# Substitutions in an antibody Fv directed against HPr

A loop aspartate, approached by both antibody chains, lay at the centre of the modelled site on the phosphocarrier protein HPr from Spirochaetaceae. All structures and effects on binding described here were computed, so they are plausible estimates rather than measurements.

Target sequence: MIEETVQVVTEEGLHTRPANQFVKLAKGFDSLITITKGEKTATGTSLLKIMKLGVVQGDTVTLAVNGEDEQQAMEAVRALLLGTGQGGEGTMGETS

Starting Fv: VH: QVQLVQSGAEVKKPGASVKVSCKAFGYTFTQPKTHWVRQAPGQGLEWVGWIDLEDGDTNYAQKFQGRVTMTRDTSISTAYMELSRLRSDDTAVYYCARPDPSDPGRIIWGQGTMVTVSS VL: DIQMTQSPSSVSASVGDRVTIACRASESVIKRLNWYQQRPGKAPQLLIYAADNLGSGVPSRFSGSGSGTDFTLTINSLQPEDFATYYCQQKGGFPYTFGGGTKLEIK

Modelled complex:
């Protein structure tokens, strides 16, 4: 398990668009990802719970990642929050 | 210890559908994804997709898009994979697999479900 | 889709030999590559995760290496129980494609 404290740099914090990007990124990994702000914790794959954290630009959050790809997953989600990650809304498949 | 137990073998005709279940027993830590992988007789492994048991979200290989549906029943820790409009080349063993959330070096596999499609 | 090319498709070797199996991705998967062992009639079992990490309970004679597009599984001092088929799988992008497999036959 890897745990890191990250200051959120993205202009919109972790609302609507950045939150959706975070969820799509997190679902690409087989690690359990959680974000904590204060006393609130959200799984990285739950858009609603992430938005309810109320994360804004400049906030400090704790990321916890545990699983087979935890190093790659932490690196990816950290980069997203710091604004240095690969943007984009890559879709891996379509619902029918 | 966690085990995945799959439903029994199925014999189907072309055009039919099959629904395979995968039930988790033992340690119940919430791993968000159950993967499905198939293997035709004498052939290699092919990833079908995953389902997130928490919210029911899915991701399917494009080859199966429009024919596969993955669902779950969280009250009994069970994932399902349904494949419709079956053809003879869907004959395969279908496996479910879950990463072990307590051990990054371990993946838990079901025993496999043979699906035979023949006229 | 990321294509995975695995070689050789089969190999015949003796107990005690060193065997090397290669896997090449059509684009970089960084280190997001797993190796699996499959015995006849059984489900696959994880051998190596994230390119070079030993799976739980896997003997130290197994090792993985590589990054980007080129990956190698090595079995040092082959044992009779290593008679199986080996697969790589990339997890760098959906769909999570497998290599075609390498059947290891013991002379």

Numbering is sequential along each chain, and binder residues are marked VH or VL. Initially, basic binder side chains faced target Asp30, Glu68 and Asp69, while acidic ones in CDR-H2 faced target Lys27 and Lys49.

## Round 1: VH Lys33→Tyr + VL Arg32→Ser

Against the target, this variant was predicted to perform worse than the running best, the starting Fv. VH Lys33 in CDR-H1 had formed a salt bridge with target Asp30 and hydrogen bonds to the target backbone at Lys27 and Phe29. VL Arg32 in CDR-L1 had paired with target Asp69, rested against Phe29 and bonded to the Gly28 backbone. Both positive charges were removed, and no reliable complex emerged.

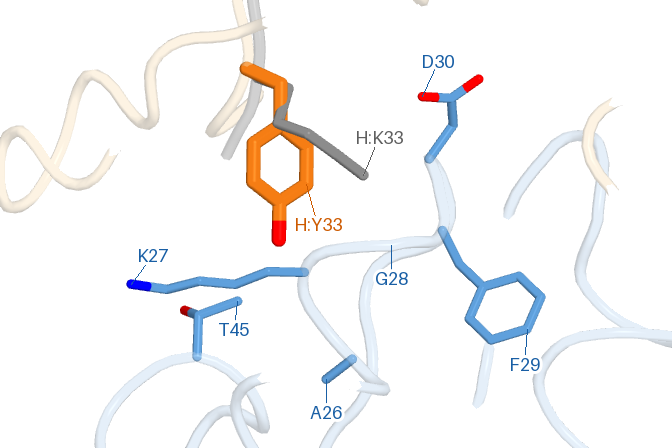
VH Lys33→Tyr near target Lys27, Phe29 and Asp30, with the old side chain gray, the new one orange and target residues blue. Each close-up shows one of several predicted models, with close polar atoms joined by dashes; the text counts only contacts that most of the models share.

## Round 2: VH Lys33→Leu + VL Phe94→Tyr

For this variant, the predicted strength of binding shrank. Leucine could not supply the lysine's polar contacts, while tyrosine added a hydroxyl to a CDR-L3 ring that had lain against target Met92. The variant's placement was uncertain, and the two effects could not be separated.

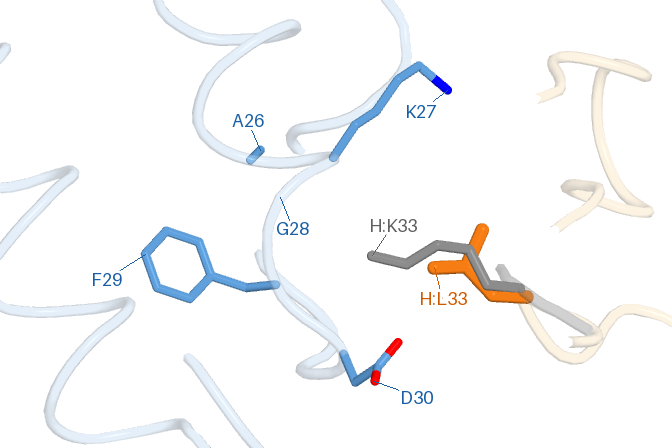
VH Lys33→Leu, overlaid on the earlier pose, near target Lys27, Phe29 and Asp30.

## Round 3: VH Lys33→Met + VH Asp55→Thr

The computed effect of this pair on affinity was detrimental. Methionine kept the lysine's flexibility without its charge, and threonine removed a CDR-H2 carboxylate that had paired with target Lys27. Lost polar contacts offered a likely explanation, although no dependable structure confirmed it.

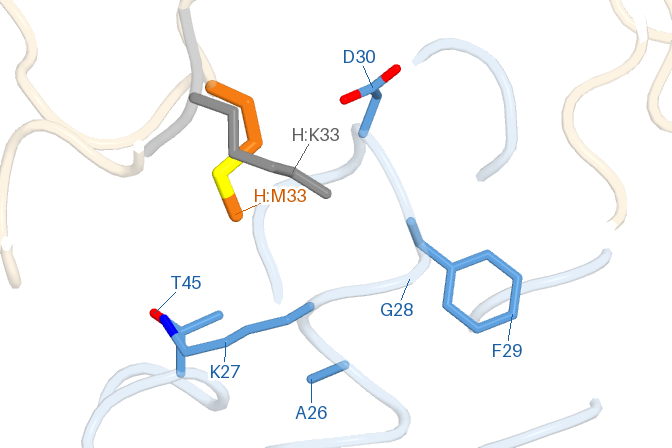
VH Lys33→Met, overlaid on the earlier pose, near target Lys27, Phe29 and Asp30.

## Round 4: VH Glu54→Ala

With this substitution, the predicted affinity of the binder for the target fell. The CDR-H2 glutamate had made a salt bridge to target Lys49, which a methyl group cannot do. The complex became uncertain, suggesting that the charge had helped to orient the starting Fv.

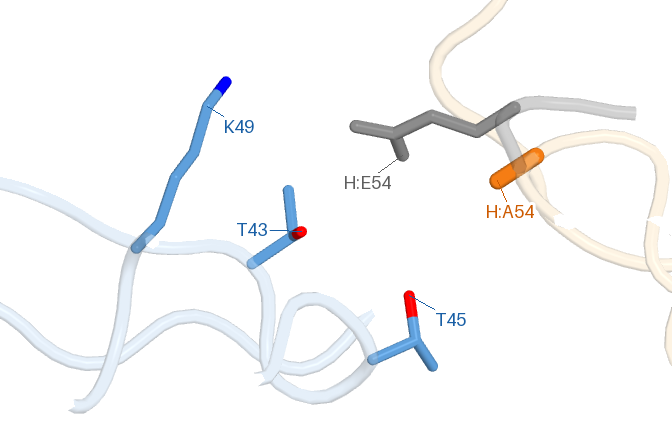
VH Glu54→Ala beside target Thr43, Thr45 and Lys49.

## Round 5: VL Lys91→Thr

Against the target, this variant was expected to perform worse than the running best. From CDR-L3, the lysine had bridged target Asp30 and Glu68. Short, neutral threonine presumably left these neighbouring acids less well compensated, though its own contacts could not be established.

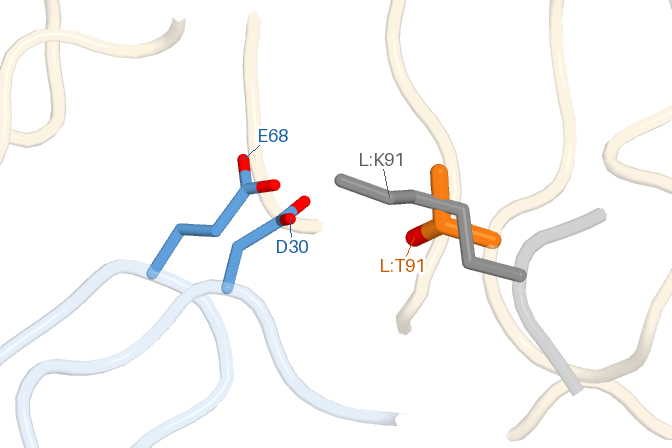
VL Lys91→Thr beside target Asp30 and Glu68.

## Round 6: VH Lys33→Tyr + VL Ala50→Ile

For this pair, the modelled strength of binding shrank. VL Ala50 in CDR-L2 had only grazed target Glu68, and isoleucine put hydrophobic bulk near that acid. No trustworthy arrangement was found, and losing VH Lys33 might have sufficed to explain the decline.

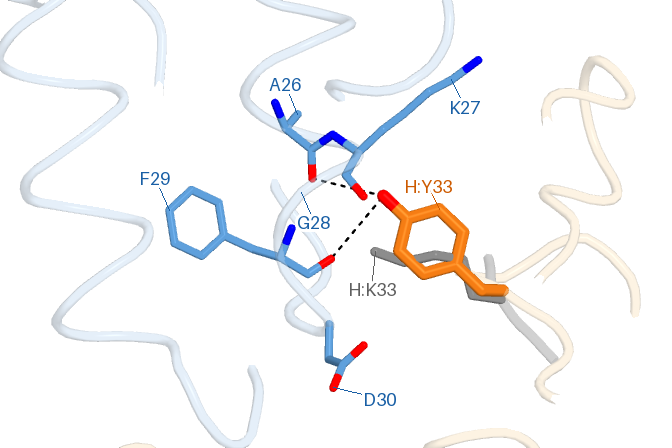
VH Lys33→Tyr beside target Ala26 through Asp30.

## Round 7: VH Trp50→Glu

The predicted effect of this substitution on affinity was detrimental. The CDR-H2 tryptophan had lain against target Lys27. Glutamate could in principle pair with that lysine, but VH Asp52, Asp55 and Asp57 already did so. Although the new contacts were unresolved, an aromatic surface probably served better than a fourth acid.

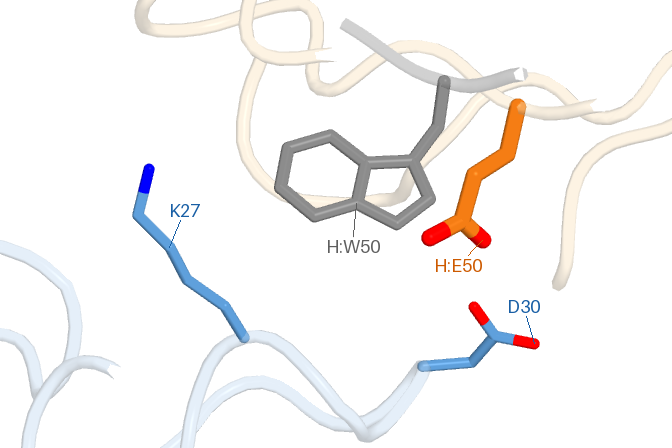
VH Trp50→Glu beside target Lys27 and Asp30.

## Round 8: VH Lys33→Leu

With this substitution alone, computed affinity fell. The Fv could not be placed reliably, so the VL change of round 2 was not needed for a decline. Leucine's side chain donates no hydrogen bonds, and the target loop apparently preferred the lysine's ammonium group.

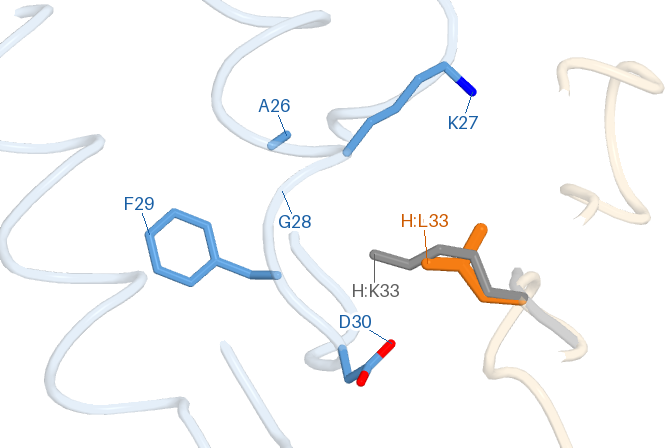
VH Lys33→Leu, overlaid on the earlier pose, beside target Ala26 through Asp30.

## Round 9: VH Asp55→Tyr

This variant was predicted to perform worse against the target than the running best. A bulky neutral ring replaced one of the three carboxylates around target Lys27. Either lost charge or crowding could have been responsible, and the geometry was too uncertain to distinguish them.

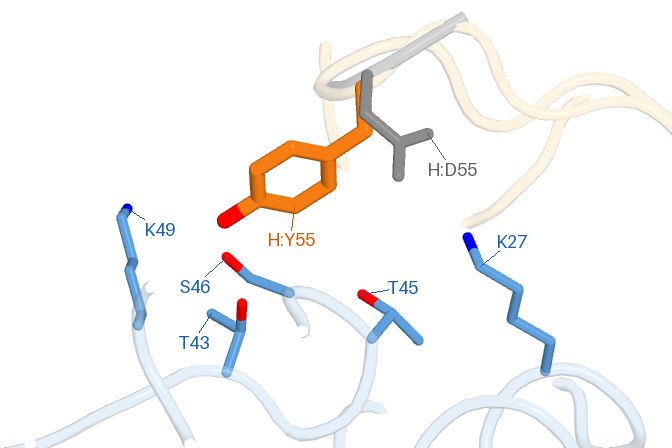
VH Asp55→Tyr, overlaid on the earlier pose, near target Lys27, Thr45 and Lys49.

## Round 10: VL Asn34→Tyr

For this variant, the expected strength of binding shrank. The CDR-L1 asparagine had hydrogen-bonded to target Glu68. Tyrosine can also donate a hydrogen bond, but its hydroxyl lies much farther from the backbone. It may simply not have fitted, and no convincing complex was obtained.

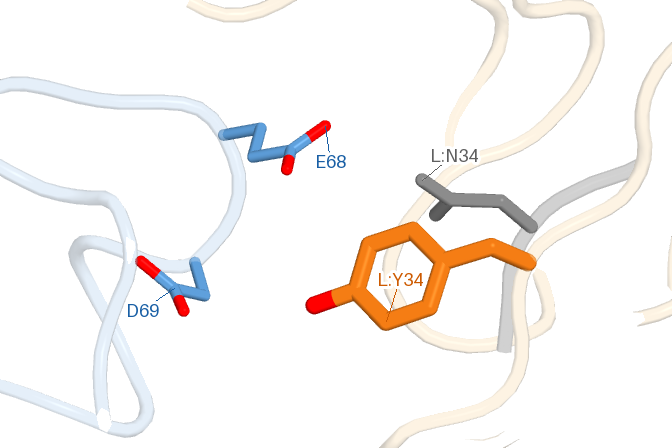
VL Asn34→Tyr beside target Glu68 and Asp69.

## Round 11: VH His35→Lys

The modelled effect of this substitution on affinity was detrimental. The CDR-H1 histidine had hydrogen-bonded to target Asp30, which already had two lysine partners. A third, whose contacts remained undefined, perhaps crowded like charges together. The starting Fv was still the running best.

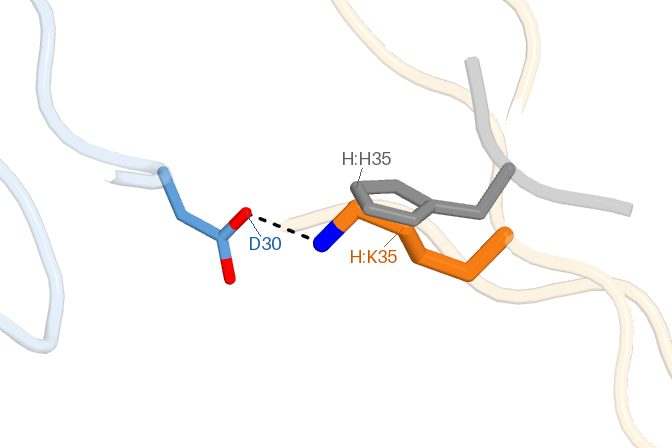
VH His35→Lys beside target Asp30.

## Round 12: VH Pro101→Phe

With this substitution, predicted affinity rose. This CDR-H3 position kept its backbone hydrogen bond to target Asn66, and the new ring settled against target Leu32. The gain probably came from adding hydrophobic contact while preserving the polar one. The variant became the running best.

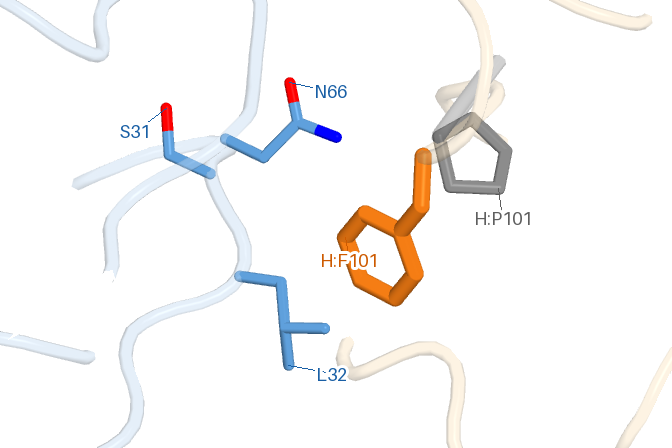
VH Pro101→Phe beside target Ser31, Leu32 and Asn66.

## Round 13: VH Pro32→Gly + VL Tyr96→Arg

Against the target, this variant was predicted to perform far better than the running best. In CDR-H1, the proline had made no consistent contact, and glycine only brushed target Leu32. In CDR-L3, arginine kept the tyrosine's hydrogen bond to the backbone of target Gly28.

Elsewhere, VH His35 gained packing against target Asp30 and VL Lys91 gained a salt bridge to target Asp69, while VH Lys33 lost its bridge to target Asp30. Glycine may have let the loop relax, and arginine may have suited the acidic surface, but neither was tested alone. Both were carried forward.

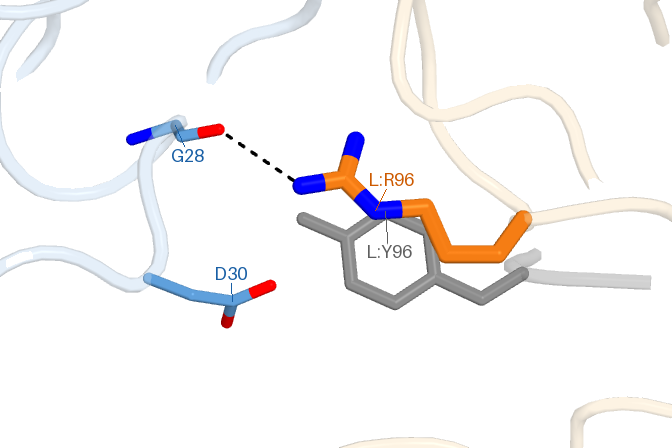
VL Tyr96→Arg beside target Gly28 and Asp30.

## Round 14: VH Pro104→Ile

For this variant, the computed strength of binding grew. Both side chains rested against target Gly67, so the contacts did not explain the gain. Releasing proline's constraint on the CDR-H3 backbone was one possibility. Isoleucine was retained.

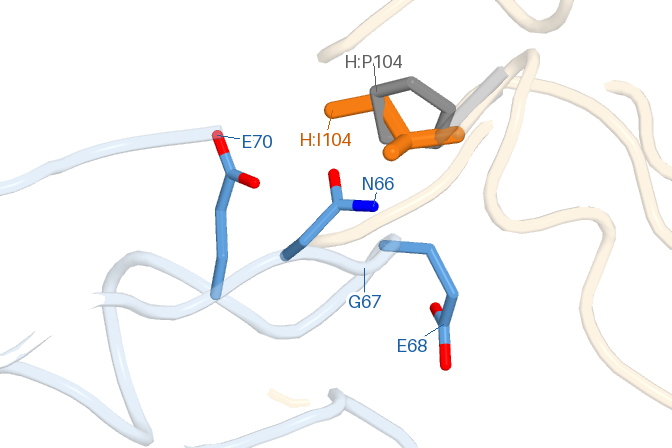
VH Pro104→Ile near target Asn66, Gly67 and Glu68.

## Round 15: VH Gly32→Lys + VL Lys31→Leu

The predicted effect of this pair on affinity was strongly detrimental. Where glycine had only brushed target Leu32, VH Lys32 packed against it and bonded to the backbone of target Phe29. VH Lys33 also regained its bridge to target Asp30. In CDR-L1, leucine merely skimmed target Gln72, as lysine had.

These contacts did not account for the loss. Reduced backbone freedom in VH, or removal of a VL positive charge near an acidic surface, might have done so. Neither substitution was kept.

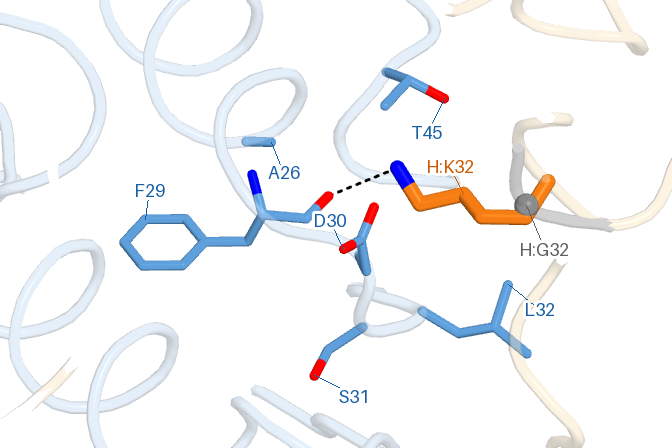
VH Gly32→Lys near target Phe29, Asp30 and Leu32.

## What the target wants from a binder

The best design overall came from round 14 and was predicted to bind far better than the start. It carried VH Pro32→Gly + VH Pro101→Phe + VH Pro104→Ile + VL Tyr96→Arg, and its interface was modelled with confidence.

Final Fv: VH: QVQLVQSGAEVKKPGASVKVSCKAFGYTFTQGKTHWVRQAPGQGLEWVGWIDLEDGDTNYAQKFQGRVTMTRDTSISTAYMELSRLRSDDTAVYYCARPDFSDIGRIIWGQGTMVTVSS VL: DIQMTQSPSSVSASVGDRVTIACRASESVIKRLNWYQQRPGKAPQLLIYAADNLGSGVPSRFSGSGSGTDFTLTINSLQPEDFATYYCQQKGGFPRTFGGGTKLEIK

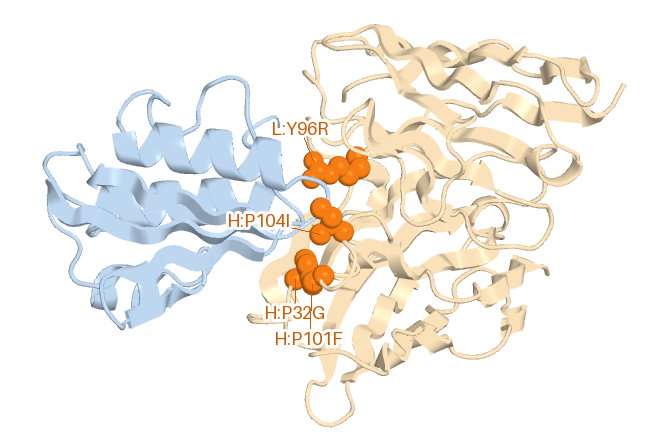
The final complex, with the target pale blue, the binder pale orange and side chains differing from the start as orange spheres.

The predictions favored a polar core matched in both charge and reach. Target Asp30, Glu68 and Asp69 called for the positive charges of VL Lys91 and Arg32 and the compact hydrogen-bonding groups of VH His35 and VL Asn34. The target backbone from Lys27 to Phe29 suited long donors at VH Lys33, VL Arg32 and VL Arg96. The side chain of target Lys27 was accommodated by three CDR-H2 aspartates and the ring of VH Trp50. VH Glu54 was also preferred to alanine, although its salt bridge was absent from the final interface.

Around this core, the predictions favored hydrophobic side chains at VH 101 and 104, facing target Leu32 and Gly67, and VH Gly32 together with VL Arg96. They argued against neutralizing the core charges, enlarging its small polar residues, or trading VH Trp50 or His35 for a charge merely because an opposite charge lay nearby.